Engineer: This site on a bacterial YlxR domain-containing protein is rich in lysine and arginine, and much of it is loop. How does a helical binder grip a surface that mixes positive charge with exposed backbone?

The target sequence is MKGKKKSPLRKCVITNDMKPKKELIRIVRTPEGEVLLDHTSKKSGRGAYISSDQSVIEEAKKKNTLARHLKVDIPEQLYEELLLEANKGNKS

The starting 76-residue minibinder is SRMKRILIRISDIINRIIDMLEDLFQQVEEMIQENEGRDEQLQQQLEQLQQQIQQRQDMLEDLDQAVWDVVFVLPQ

Predicted starting complex, target first:
Amino acid sequence: MKGKKKSPLRKCVITNDMKPKKELIRIVRTPEGEVLLDHTSKKSGRGAYISSDQSVIEEAKKKNTLARHLKVDIPEQLYEELLLEANKGNKS
Amino acid sequence: SRMKRILIRISDIINRIIDMLEDLFQQVEEMIQENEGRDEQLQQQLEQLQQQIQQRQDMLEDLDQAVWDVVFVLPQ
């Protein structure tokens, strides 16, 4: 049981903070051009990590930062999925 | 298209290397935990190695992004 071990970090594209992958949600633009949540962190495509945090997700939506990073329009449904995913993390 | 498939394979290889570096990062973390409070010079060297592993992961993530930038401008 490993309580406070450091883990590899990834950058949140919204805040530029480096965080463990478990505190981030990966979004991927697939080779086919779809934009999806990637629950596995292994899905093929151009990826972006965003903090699993409601305020960060709301900032991303207001500033359209994900669209600029992924160079594609972000469906409204994706932001709804991000907020639901972030809320799951709050229950622990 | 053949070029697109090659680039996607390159991205796959890059991500396999990233996975290996994640494993190495964790192994170095275990060494850091086992050495804590003992050999201070070794502690510093292990922490520097871990930082270098993280930096290489960051560089490979950037390379993967560049690969996908090319994939998405290909016509096929």
């Amino acid at each position: 049981m490993k309580g406070k071990k450091k883990s590899p970090l990834r950058k949140c594209v919204i805040t530029n903070d480096m965080k463990p992958k478990k505190e981030l949600i990966r979004i991927v633009r697939t080779p086919e051009g779809e934009v999806l949540l990637d629950h596995t962190s292994k899905k093929s495509g151009r990826g972006a990590y965003i903090s699993s945090d409601q305020s960060v997700i709301e900032e991303a939506k207001k500033k359209n930062t994900l669209a600029r990073h992924l160079k594609v329009d972000i469906p409204e449904q994706l932001y709804e999925e991000l907020l639901l995913e972030a809320n799951k993390g709050n229950k622990s | 298209s053949r070029m697109k498939r090659i680039l996607i394979r390159i991205s796959d290889i890059i991500n396999r290397i990233i996975d290996m570096l994640e494993d190495l990062f964790q192994q170095v973390e275990e060494m850091i935990q086992e050495n804590e409070g003992r050999d201070e010079q070794l502690q510093q060297q292990l922490e520097q190695l871990q930082q270098q592993i993280q930096q290489r992961q960051d560089m490979l993530e950037d390379l993967d992004q560049a690969v996908w930038d090319v994939v998405f401008v290909l016509p096929q």

Analyst: We can compare candidates with the template, the best design so far. All structures, and all verdicts on whether a mutation helps, harms or preserves binding, are computed rather than measured.

Engineer: What does Q54I do in the binder's second helix?

Analyst: It is expected to reduce affinity sharply. The binder's Gln54 rests against target Leu9 and hydrogen-bonds to its backbone. An isoleucine side chain cannot make that bond, which may explain the loss, though this candidate has no reliably modelled binding position.

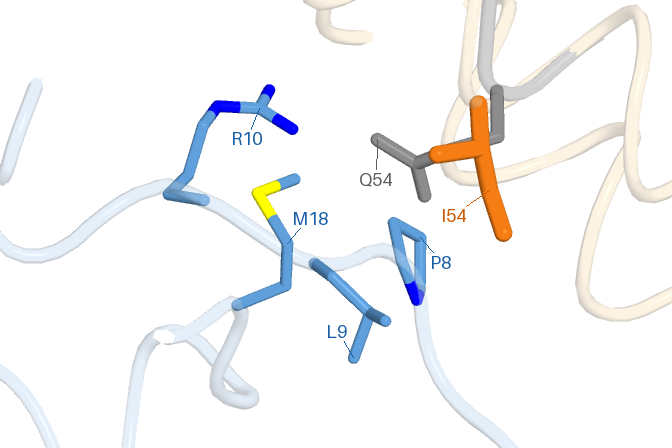
Q54I is laid onto the template's pose near target Pro8, Leu9, Arg10 and Met18, with the old side chain gray, the new one orange and target residues blue. Dashes in these pictures mark polar contacts in a single prediction; the description keeps to bonds found in a majority of the models.

Engineer: And E22D, in the first helix?

Analyst: This mutation is expected to enhance affinity, and it enters the template. Like glutamate, Asp22 touches target Pro8 and forms salt bridges with Arg10 and Lys21. Binder Gln57 now lies against target Arg10, while binder Phe72 leaves target Pro31. The shorter acid may hold the same partners in a better geometry.

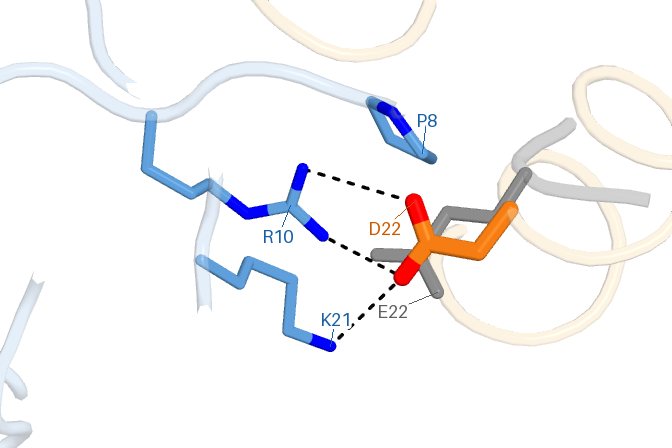
E22D is shown with target Pro8, Arg10 and Lys21.

Engineer: What about I18V with Q50H, one in each helix?

Analyst: The pair is expected to reduce affinity. Either residue at binder position 18 only grazes target Arg10. His50 makes fuller contact with target Lys6 than glutamine does, but binder Gln57 loses its packing against Arg10. Neither mutation can be blamed separately.

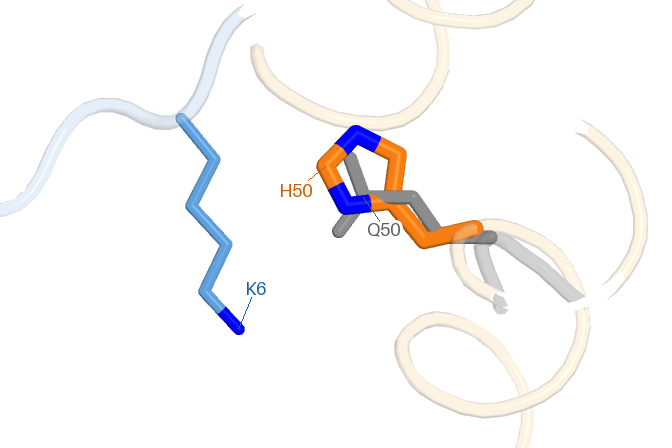
Q50H is shown beside target Lys6.

Engineer: How does F25E fare in the first helix?

Analyst: A large reduction in affinity is expected. The binder's Phe25 ring lies along target Lys6, Ser7 and Pro8, whereas glutamate finds no lasting partner. The salt bridge from binder Asp22 to target Lys21 goes too, as does some neighboring packing. Despite its lysines, this loop seems to need a broad face to rest on more than another charge.

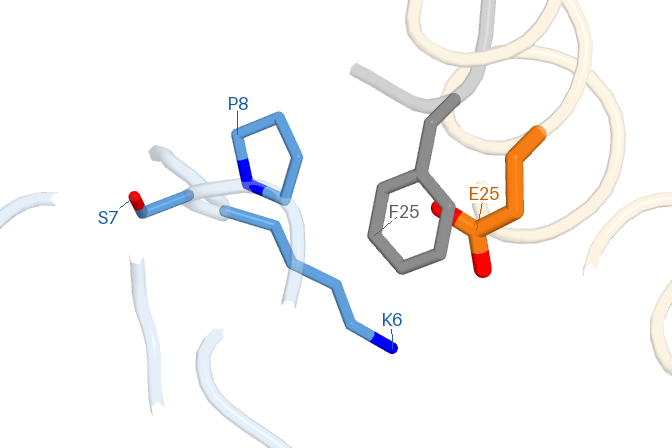
F25E appears with target Lys6, Ser7 and Pro8.

Engineer: And W68D, in the second helix?

Analyst: It is expected to reduce affinity greatly. Binder Trp68 covers target Pro31, Gly45 and Arg46 and donates a hydrogen bond to the Gly45 backbone. Aspartate gains salt bridges with target Arg29 and Arg46 but gives up that bond and much of the coverage. Binder Gln65 also loses its bond to the target's Gly47 backbone. The new charge pairs apparently cannot compensate.

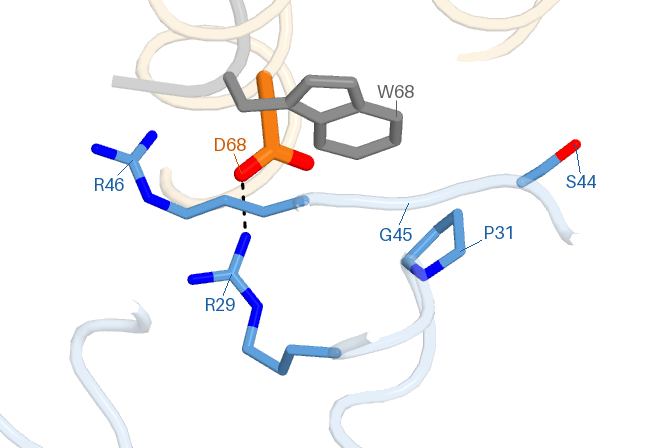
W68D is shown among target Arg29, Pro31, Ser44, Gly45 and Arg46.

Engineer: What happens with F25R and Q50F together?

Analyst: They are expected to reduce affinity severely. Arg25 only brushes target Leu9 and Met18, and Phe50 holds no stable contact. The binder shifts, its Asp19 pairing with target Arg10 and Lys21 while its Asp22 loses Lys21. Removing the ring at position 25 is a plausible cause, though it is not isolated here.

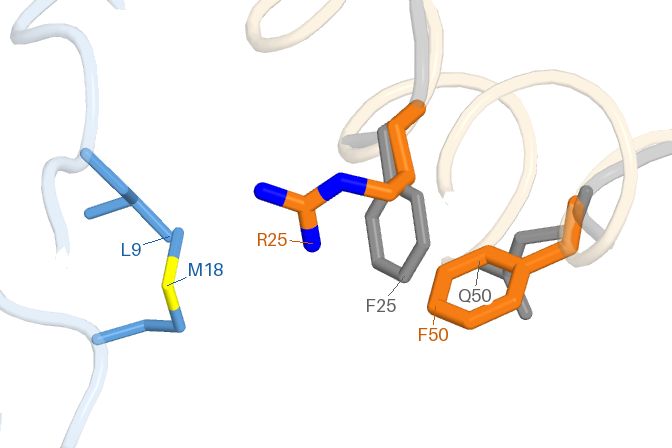
F25R and Q50F are shown with target Leu9 and Met18, the old binder laid onto the new pose.

Engineer: What about W68Y?

Analyst: Reduced affinity is expected, though the drop is smaller than with aspartate. Tyrosine lies against target Arg29, Arg46 and Lys71, abandoning tryptophan's contacts with Pro31 and Gly45, including the backbone bond. An aromatic ring alone seems to be only a partial substitute.

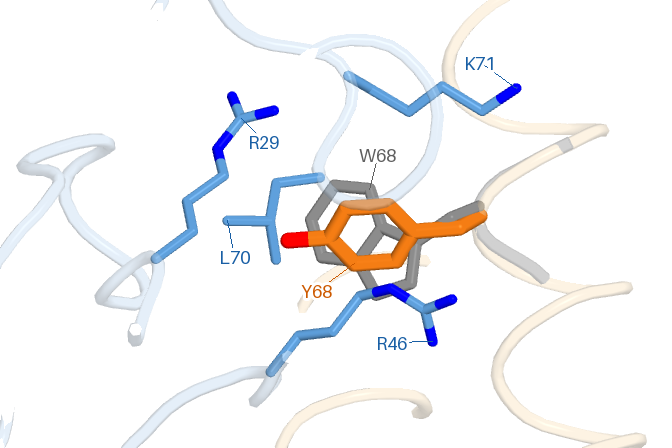
W68Y is shown with target Arg29, Arg46, Leu70 and Lys71, the old binder laid onto the new pose.

Engineer: And F25H combined with F72M, near the end of the second helix?

Analyst: This candidate is expected to reduce affinity. Histidine keeps the ring's contacts with target Lys6, Ser7 and Pro8. Binder Phe72 touches target Arg29 and Arg46, but methionine keeps only Arg29, and binder Gln57 and Gln65 lose packing as well. Either mutation could contribute.

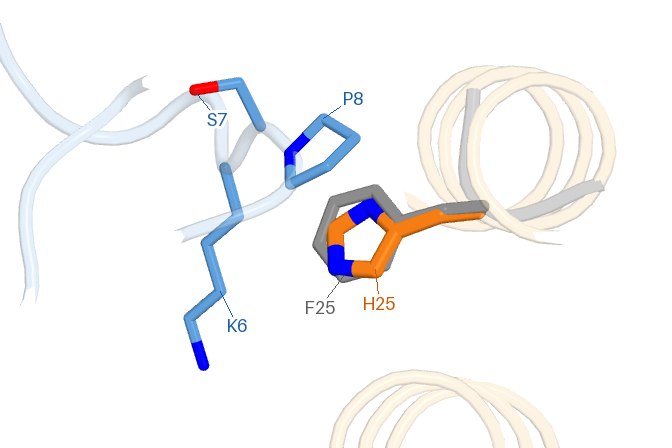
F25H is drawn beside target Lys6, Ser7 and Pro8.

Engineer: How does W68E compare with the template?

Analyst: It is expected to reduce affinity steeply. Glutamate still touches target Gly45 and Arg46 and even bonds to the Gly45 backbone. However, target Pro31 loses contact with both this position and binder Ile8, and binder Phe72 leaves Arg46. A backbone bond thus looks insufficient without tryptophan's broad surface.

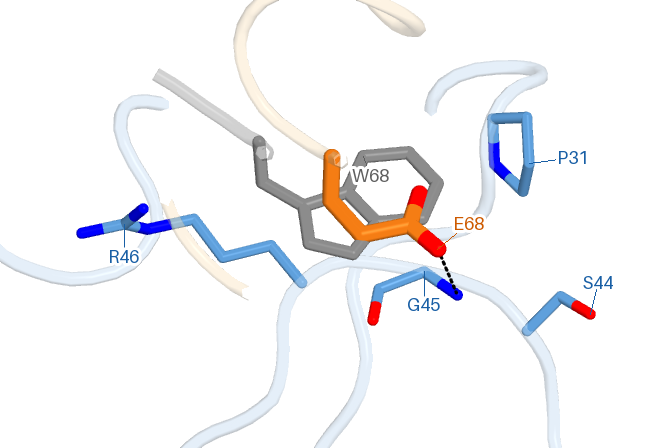
W68E appears with target Pro31, Ser44, Gly45 and Arg46.

Engineer: What does K4F do at the start of the first helix?

Analyst: Predicted affinity is essentially unchanged, so the template stays. Lysine and phenylalanine both merely skim target Pro31. Binder Gln76 gains a hydrogen bond to that proline's backbone, with no evident benefit.

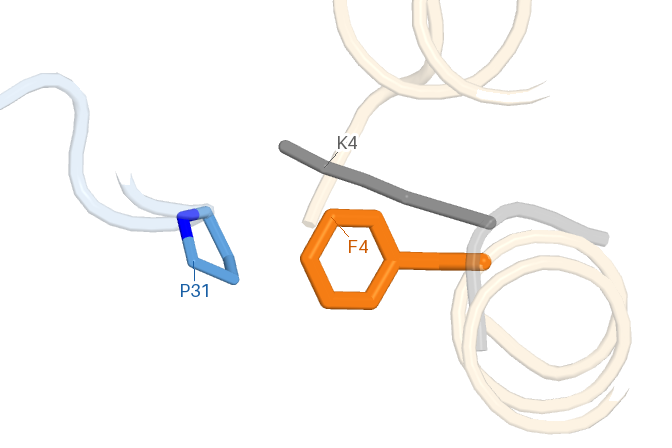
K4F is shown near target Pro31.

Engineer: And Q26K, further along that helix?

Analyst: It is expected to leave affinity about the same and is not kept. Lysine touches target Pro8 as glutamine does, perhaps through the methylene groups both have. Binder Gln57 loses its packing on target Arg10, so that contact alone seems not to decide outcomes.

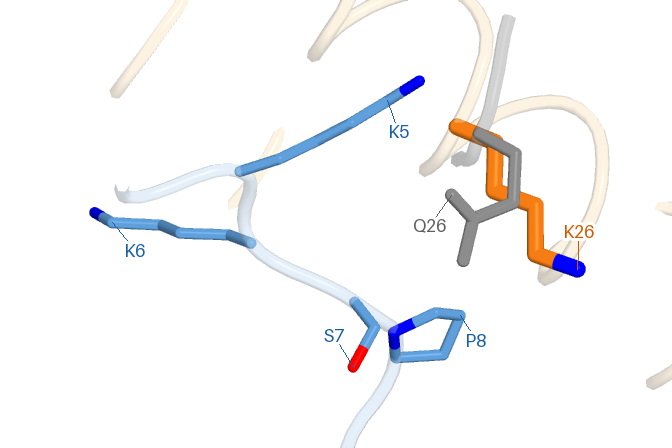
Q26K is shown along target Lys5, Lys6, Ser7 and Pro8.

Engineer: What about F25I with F72N?

Analyst: Together they are expected to reduce affinity drastically. They remove two binder rings, one facing target Lys6 through Pro8 and the other target Arg29 and Arg46. The modelled complex is too uncertain to tell what the replacements touch or which matters more.

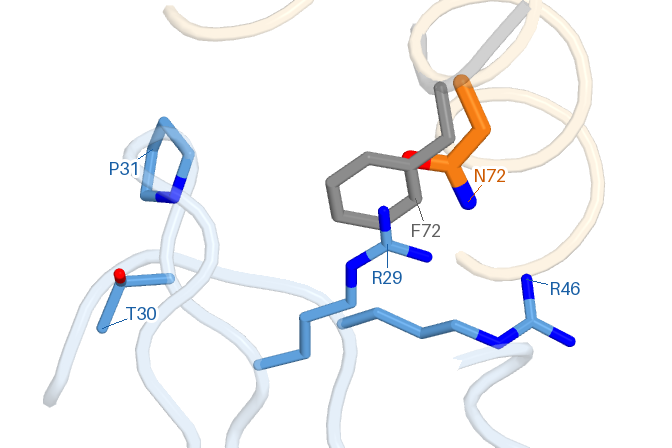
F72N is laid onto the template's pose near target Arg29, Thr30, Pro31 and Arg46.

Engineer: How about K4R with Q26L?

Analyst: Enhanced affinity is expected, and both join E22D in the template. Arg4 hydrogen-bonds to the backbone of target Pro31, which lysine scarcely reaches. Leu26 keeps the contact with target Pro8, offering its ring a nonpolar partner. The backbone of binder Gln65 loses a bond to target Arg46. The gain could come from either mutation or both.

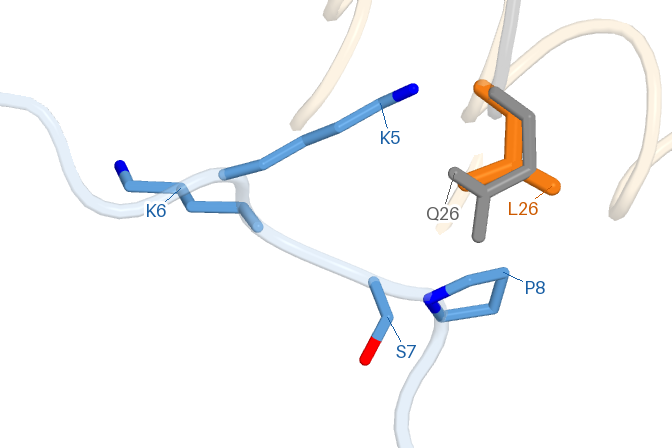
Q26L is drawn with target Lys5, Lys6, Ser7 and Pro8.

Engineer: What does D58N do in the second helix?

Analyst: Affinity is expected to hold steady, and the mutation is not carried forward. Both side chains make only glancing contact with target Leu9 and Met18, so the charge probably matters little here.

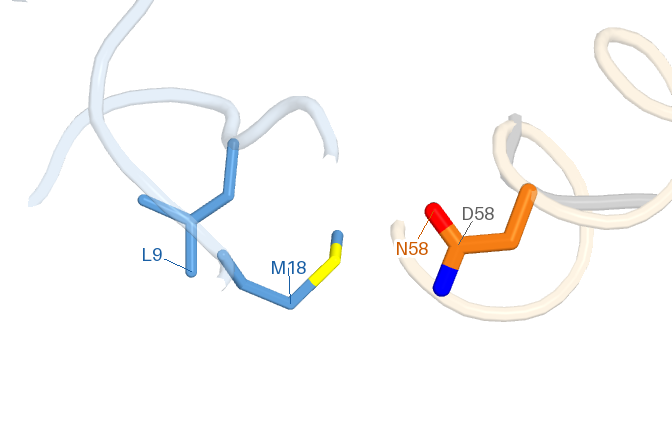
D58N is shown near target Leu9 and Met18.

Engineer: And Q57I, next door?

Analyst: It is expected to enhance affinity and becomes part of the template. Glutamine's hydrogen bond to target Arg10 gives way to light contact with Pro8, Leu9 and Arg10, while binder Leu26 gains target Ser7. Isoleucine may help the helices settle against this loop, but the contacts do not fully explain the gain.

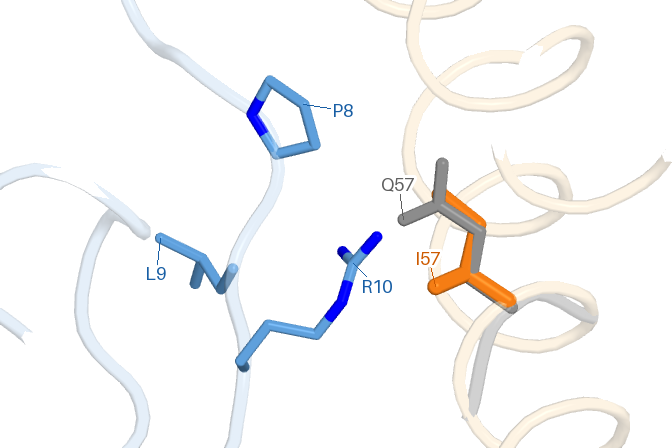
Q57I appears with target Pro8, Leu9 and Arg10.

Engineer: What about D22Y?

Analyst: That is expected to reduce affinity substantially. Tyrosine lies against target Pro8, Arg10 and Lys21 but forfeits both of aspartate's salt bridges. Since glutamate also makes those bridges, negative charge appears to be what this position needs.

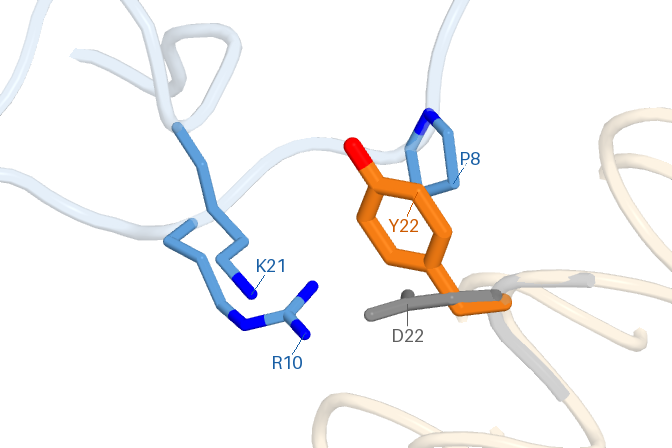
D22Y is drawn among target Pro8, Arg10 and Lys21.

Engineer: Which candidate is best overall?

Analyst: The one carrying K4R, E22D, Q26L and Q57I. Together these are expected to enhance affinity greatly over the start, and the interface is predicted with confidence.

Its sequence is SRMRRILIRISDIINRIIDMLDDLFLQVEEMIQENEGRDEQLQQQLEQLQQQIQQRIDMLEDLDQAVWDVVFVLPQ

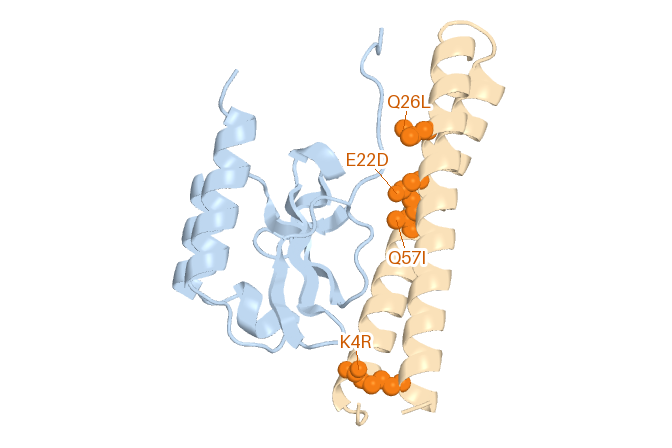
The final complex shows the target in pale blue and the binder in pale orange, with side chains that differ from the start as orange spheres.

Engineer: So what does this target want from a binder?

Analyst: The predictions favor broad rings against its loops: binder Phe25 along target Lys6 through Pro8, and binder Trp68 across target Pro31, Gly45 and Arg46. They also favor a short acid at binder position 22 for target Arg10 and Lys21, and glutamine at 54 for the target's Leu9 backbone. Isoleucine is preferred to glutamine at 57, while binder Arg4 and Leu26 are supported only as a pair. Binder Phe72 looks worth keeping, though it never changes alone. The best model also pairs binder Glu61 with target Arg10, and binder Asp69 with target Arg46 and Lys71, but neither acid is varied.

The predictions argue against making position 54 nonpolar, removing the charge at 22, or trading the rings at 25 and 68 for charged residues. Even on this positive surface, an acid appears to be a poor substitute for a well-fitted ring.